A phenylalanine on a β-strand, set among aliphatic side chains and bordered by acidic loops and a short acidic helix, marked the site on the target, a DUF5666 domain-containing protein from Thermodesulfobacteriota.

The target sequence: MTGLFFLAALCALCPGGRPAWASGDDIRPIRTGVSVSGVVQDDYTEGLLLAADDGTVYLVITPEEVTLEEEEAFHSKNRGTRVTFMGDVYQDEEGSLSLFVKSLP

The starting 80-residue minibinder: SLEELFGALIPMLVQILERILRRKGYSEGEVREIVRETVEAVRENPGLMRDAVEWVKREAPESILVKPFVRFYKAYEEAQ

A model of the two together, with the target as the first chain:
Amino acid sequence: MTGLFFLAALCALCPGGRPAWASGDDIRPIRTGVSVSGVVQDDYTEGLLLAADDGTVYLVITPEEVTLEEEEAFHSKNRGTRVTFMGDVYQDEEGSLSLFVKSLP
Amino acid sequence: SLEELFGALIPMLVQILERILRRKGYSEGEVREIVRETVEAVRENPGLMRDAVEWVKREAPESILVKPFVRFYKAYEEAQ
Repeated sequence: MTGLFFLAALCALCPGGRPAWASGDDIRPIRTGVSVSGVVQDDYTEGLLLAADDGTVYLVITPEEVTLEEEEAFHSKNRGTRVTFMGDVYQDEEGSLSLFVKSLP
Repeated sequence: SLEELFGALIPMLVQILERILRRKGYSEGEVREIVRETVEAVRENPGLMRDAVEWVKREAPESILVKPFVRFYKAYEEAQ
């Protein structure tokens, strides 16, 4: 069963618009290999957050090799300060942004 | 690509799993061992990622990490 071809056919059959389920369901890699600068947020309850100058908030995803202890140390050192990450930016269908970094700076 | 999506799921799972285990009282060493074993198992048998997603949703439904993880998993599942 080639579900991919079926989905493509459905999109082709709706020339003035997409099916509702197709318009916002895909993960969208919007930038790769970029530098993102912002302020590391004090709130760390559920994850490492970076607030860029334009108000965009990124959920920072560290590589599997980075331990929770290393991430906590990074947060403790840098909370409230401006840092720059190198990584890939993805956006989900609801507009939420994730920043997949290669390492902690 | 399918490989890119799976590769993104691993670090997301690790971050969530570490936090759940820490909250349950596991030591740093125990957390690292369980995480290592889980990642190895999921890489050996990618079908286990579905089980991991369901477990994470039960254990940490309020986590801000879970929503993007589930969205990436849905994209991965649809790409298969």

No experiment stood behind these structures or binding outcomes; all were predictions.

Initially, the binder's helices 1 and 4 met over that phenylalanine, target Phe100, while binder arginines paired with the surrounding glutamates. Every mutation was in the binder, and each mutant was compared with its parent sequence, the best design up to that point.

Glutamate in place of Ile64, with alanine in place of Glu78, made for a far worse predicted binder. On helix 4, Ile64 had rested against target Glu46 and Leu49, and Glu78 had sat near the like-charged target Asp26. The mutant could not be placed reliably, so any relief of that repulsion went unseen.

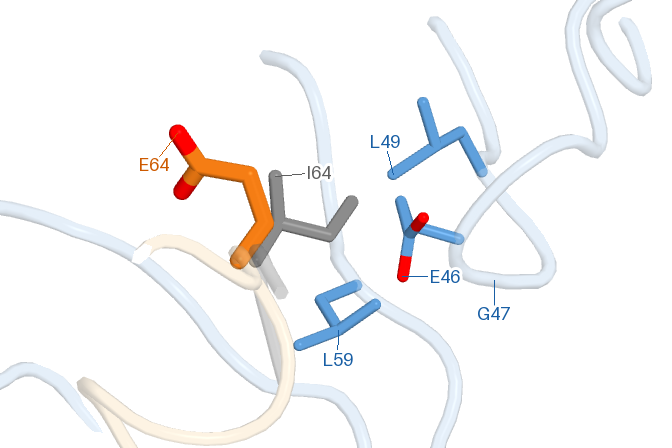
Glutamate (orange) in place of Ile64 (gray), overlaid on the parent pose beside target Glu46, Leu49 and Leu59 (blue). Only one of the repeated predictions is pictured each time, with dashes for its possible hydrogen bonds; the discussion ignores those that don't recur across predictions.

The mutant with glutamate in place of Arg19 and tryptophan in place of Arg71 was dropped, predicted to bind far worse. Arg19, on helix 1, had paired with target Glu71, and Arg71, on helix 4, with target Glu93 and Glu94. No dependable pose emerged, plausibly because positive charge had been stripped from a face meeting acids.

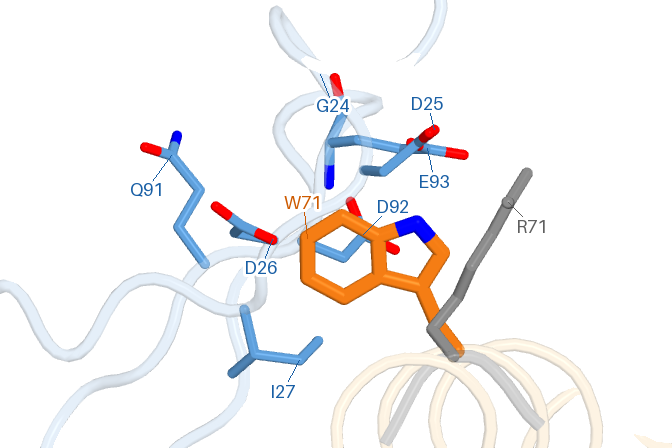
Tryptophan in place of Arg71, overlaid on the parent pose near target Ile27, Asp92 and Glu93.

With glutamate in place of Ile64 alone, computed recognition of the target was far poorer than in the parent sequence. Again the pose was uncertain. In this background, trading a hydrophobic contact for an acid beside target Glu46 apparently sufficed to unsettle it.

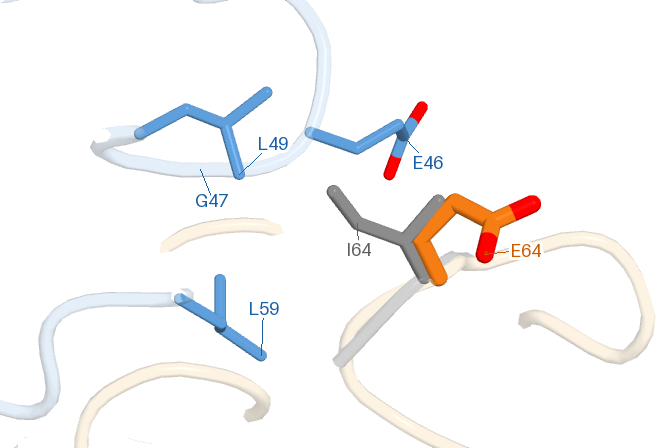
Glutamate in place of Ile64, overlaid on the parent pose near target Glu46, Gly47 and Leu49.

With alanine in place of Pro11 and arginine in place of Pro68, the binder was predicted to hold more tightly, and this became the parent sequence. Ala11 gave up the proline's packing against target Ile61, Pro63 and Phe100. Where Pro68 had only grazed the strands, however, Arg68 lay against target Leu59 and hydrogen-bonded to Ser98 and the Leu97 backbone. Removing prolines may also have steadied both helices; neither mutation could be credited alone.

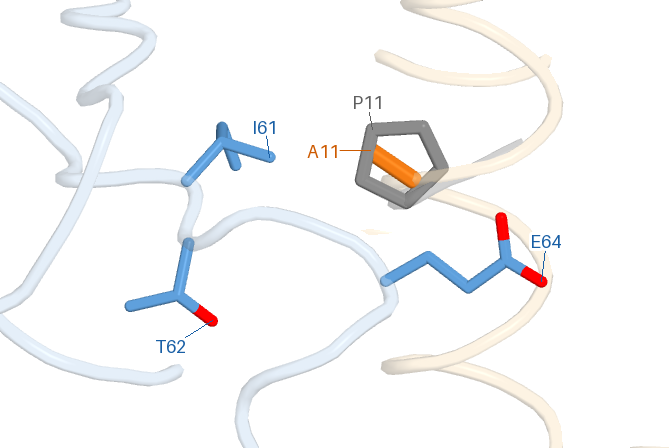
Alanine in place of Pro11 near target Ile61, Thr62 and Glu64, with the parent overlaid on the new pose.

Valine in place of Ile10, with isoleucine in place of Glu18, was likely very detrimental to binding. Position 10 stayed marginal, while Ile18 still touched target Leu68 but could not hydrogen-bond to its backbone. Binder Arg22 also lost its salt bridge to target Glu69, suggesting weaker polar anchoring of helix 1.

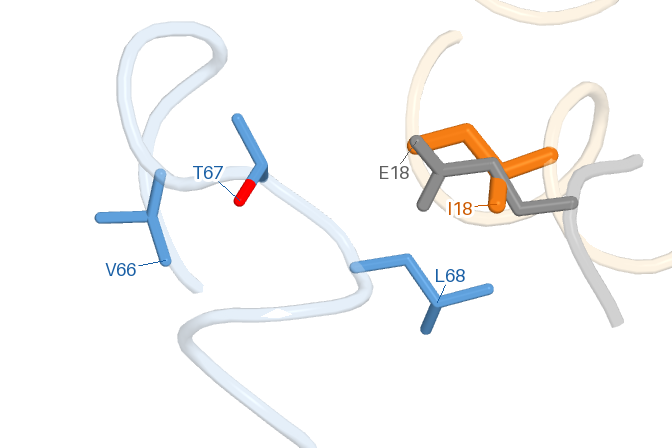
Isoleucine in place of Glu18, beside target Val66, Thr67 and Leu68.

Valine in place of Glu4 and threonine in place of Arg22 made for a worse modelled binder. Position 4 skimmed target Tyr90 either way. Arg22 had lain across target Leu68 and paired with Glu69 and Glu72; the short, neutral threonine scarcely reached Leu68, probably the costlier change.

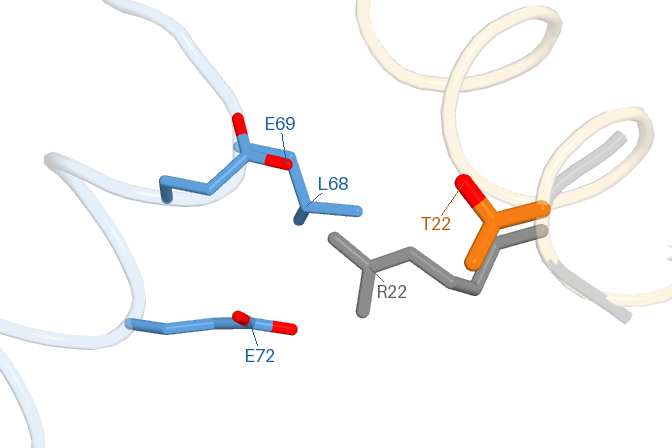
Threonine in place of Arg22, facing target Leu68, Glu69 and Glu72.

The mutant with lysine in place of Gln15 was kept as the new parent sequence, predicted to bind far better. Glutamine had contacted target Ile61 and hydrogen-bonded to Thr62. Lysine retained the Thr62 bond and added others to the backbone of target Pro63 and Val66. Its ammonium group presumably suited the loop's carbonyl oxygens, which can accommodate positive charge without a salt bridge.

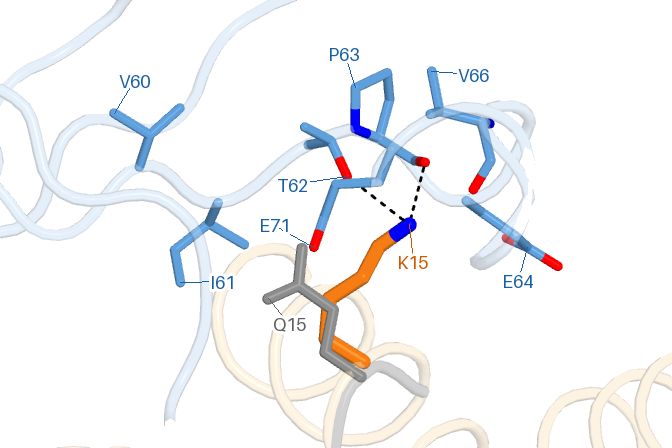
Lysine in place of Gln15, among target Thr62, Pro63 and Val66.

With leucine in place of Arg68, predicted recognition was far poorer. Leucine reached target Phe100, but its side chain could not reproduce the hydrogen bonds to Leu97 and Ser98. The binder shifted, and its Ala8 and Ala11 left Phe100, suggesting that arginine had helped set the docking geometry.

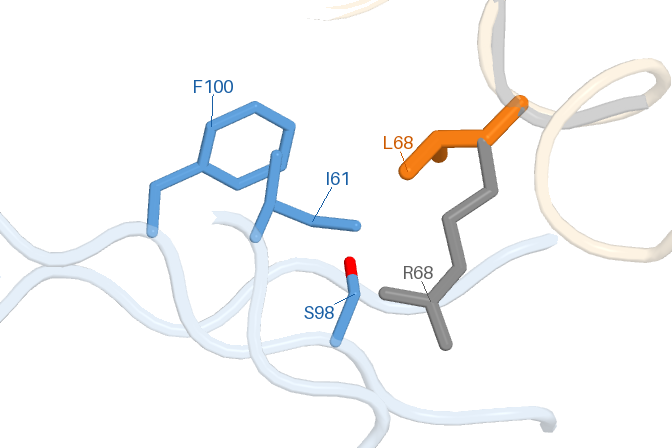
Leucine in place of Arg68 near target Ile61, Ser98 and Phe100, with the parent overlaid on the new pose.

Once arginine stood in place of Val39, the binder was expected to hold far more loosely. This helix 2 position went from brushing target Glu64 to forming a salt bridge with it. Yet binder Ala11 lost its packing against target Phe100, Val14 against Glu64, and Lys15 against Thr62. The new contacts apparently did not repay that rearrangement of helix 1.

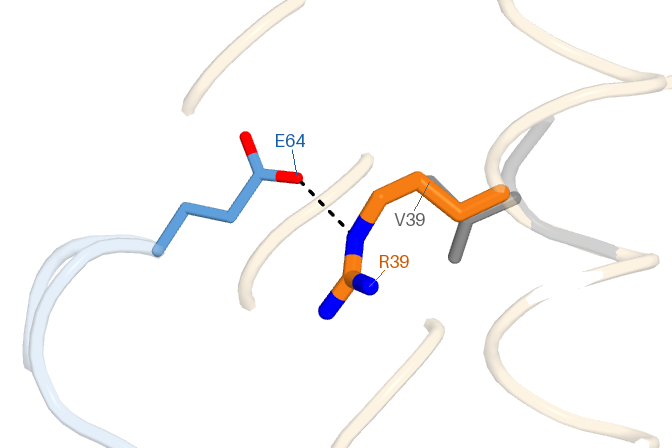
Arginine in place of Val39 beside target Glu64, with the parent overlaid on the new pose.

Asparagine in place of Ala11, with lysine in place of Arg68, was likely very harmful to binding. Asn11 exchanged target Phe100 for Pro63 and the Glu64 backbone. Lys68 lost the bond to target Leu97, but kept Leu59 and Ser98 and gained Asp92 and Ser96. These reasonable-looking contacts did not readily explain so large a decline.

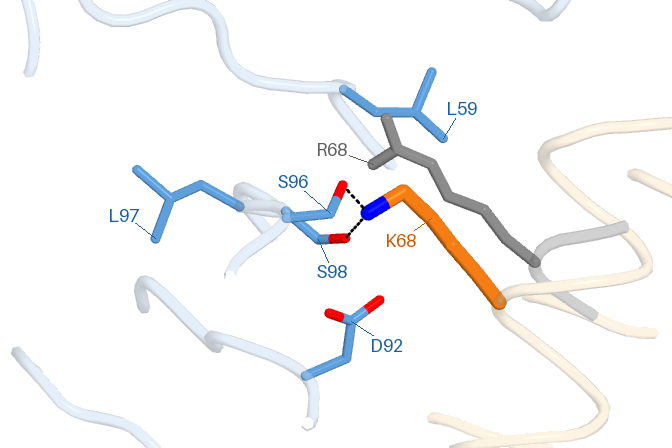
Lysine in place of Arg68, among target Leu59, Asp92, Ser96, Leu97 and Ser98.

Lysine in place of Glu30 and aspartate in place of Phe72 made for a far worse computed binder. Glu30 had made no lasting contact, whereas Phe72 had nestled among target Ile27, Tyr90 and Phe100. No trustworthy pose remained, and a carboxylate in that hydrophobic patch was the likelier cause.

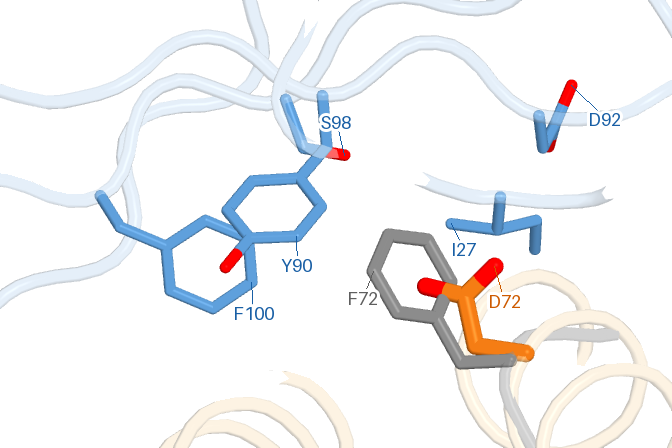
Aspartate in place of Phe72, overlaid on the parent pose near target Ile27, Tyr90 and Phe100.

The mutant with tyrosine in place of Arg71 was discarded, its predicted binding far worse. Arginine had formed salt bridges with target Asp92 and Glu94; tyrosine merely leaned on Asp92. The binder moved and helix 1 repacked, consistent with the loss of a charged tether to this loop.

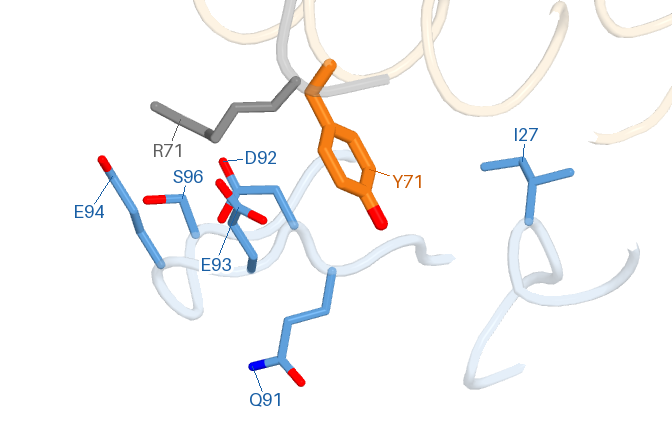
Tyrosine in place of Arg71, beside target Asp92, Glu93 and Glu94.

With alanine in place of Leu5 and glutamate in place of Ile64, modelled recognition improved, and both mutations were carried forward. Ala5 still touched target Ile27, and binder Glu64 preserved the packing and backbone hydrogen bond with target Glu46. The pose shifted, bringing binder Ala79 onto target Ile27 and taking Phe72 off target Phe100. The glutamate that had undone the starting design was now tolerated, perhaps because Lys15 and Arg68 supplied anchorage, but the contacts left the gain itself unexplained.

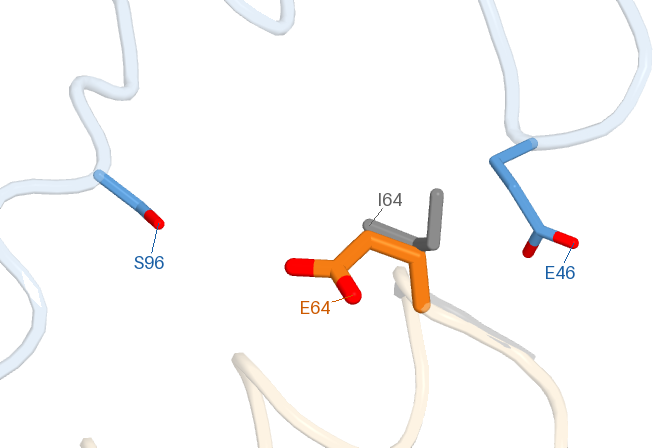
Glutamate in place of Ile64, near target Glu46 and Ser96.

With leucine in place of Phe72, the binder was predicted to bind about as before, and the parent sequence stayed. Leucine made only glancing contact with target Ile27 and Tyr90, where the ring had packed, but binder Ala8 settled against Tyr90, possibly compensating.

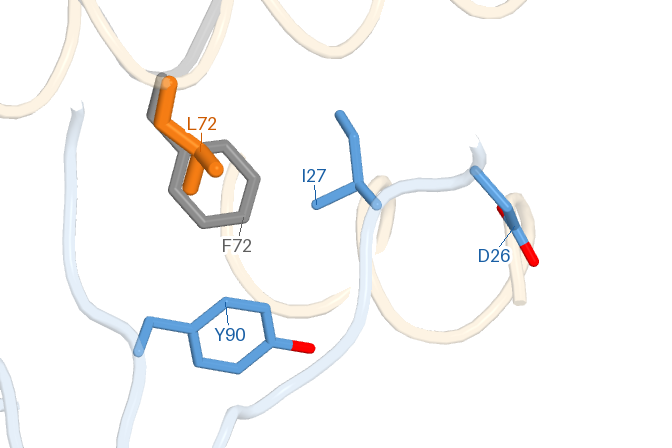
Leucine in place of Phe72, near target Asp26, Ile27 and Tyr90.

Histidine in place of Arg71, with threonine in place of Ala79, was likely detrimental to binding. Thr79 maintained contact with target Ile27, and His71 with target Glu94, but the salt bridge to target Asp92 disappeared. As with tyrosine, a largely neutral ring seemed a poor substitute for arginine.

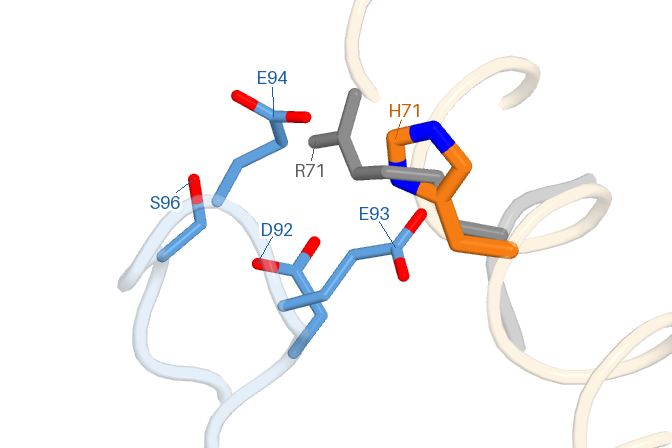
Histidine in place of Arg71, beside target Asp92, Glu93 and Glu94.

Valine in place of Tyr76 and lysine in place of Glu78 left predicted binding essentially unchanged, and neither was retained. In a shifted pose, Val76 met target Ile27 more closely than tyrosine had, and binder Ala75 joined it as Ala79 withdrew, apparently an even exchange. Glu78 had hardly reached target Arg18, and Lys78 found no steady partner.

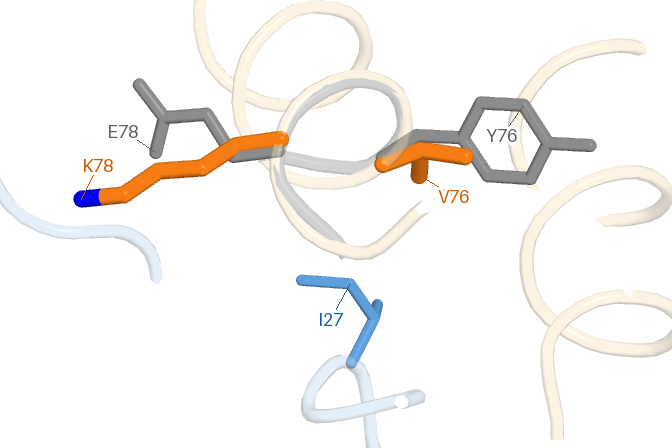
Valine in place of Tyr76 and lysine in place of Glu78, shown with target Ile27 and the parent overlaid on the new pose.

The best design, predicted to bind far better than the start and with a confidently modelled interface, carried Ala5, Ala11, Lys15, Glu64 and Arg68.

Its sequence: SLEEAFGALIAMLVKILERILRRKGYSEGEVREIVRETVEAVRENPGLMRDAVEWVKREAPESELVKRFVRFYKAYEEAQ

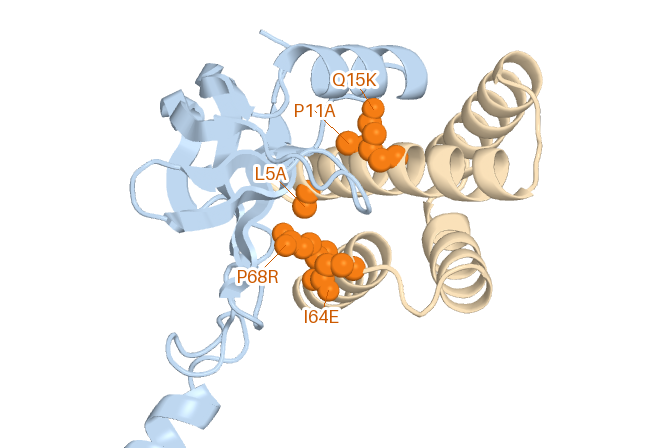
The final complex, with the target pale blue, the binder pale orange and side chains that differ from the start as orange spheres.

The predictions favored a nonpolar center ringed by well-placed positive charges. Binder Ala8, Ala11 and Met12 covered target Phe100, and position 72 accepted phenylalanine or leucine near target Ile27 and Tyr90. Single mutations gave the clearest support to Lys15, bonding to the target's Thr62–Val66 loop; Arg68, bonding to the strand backbone at target Leu97; and Arg71, pairing with target Asp92. Binder Glu18, Arg19 and Arg22 also seemed worth preserving, though each was changed only alongside another residue.

The predictions disfavored leucine at binder position 68, neutral rings at 71, arginine at 39 despite its salt bridge, and probably an acid at 72. Glutamate at binder position 64 depended on its background, and was acceptable only with other mutations in place.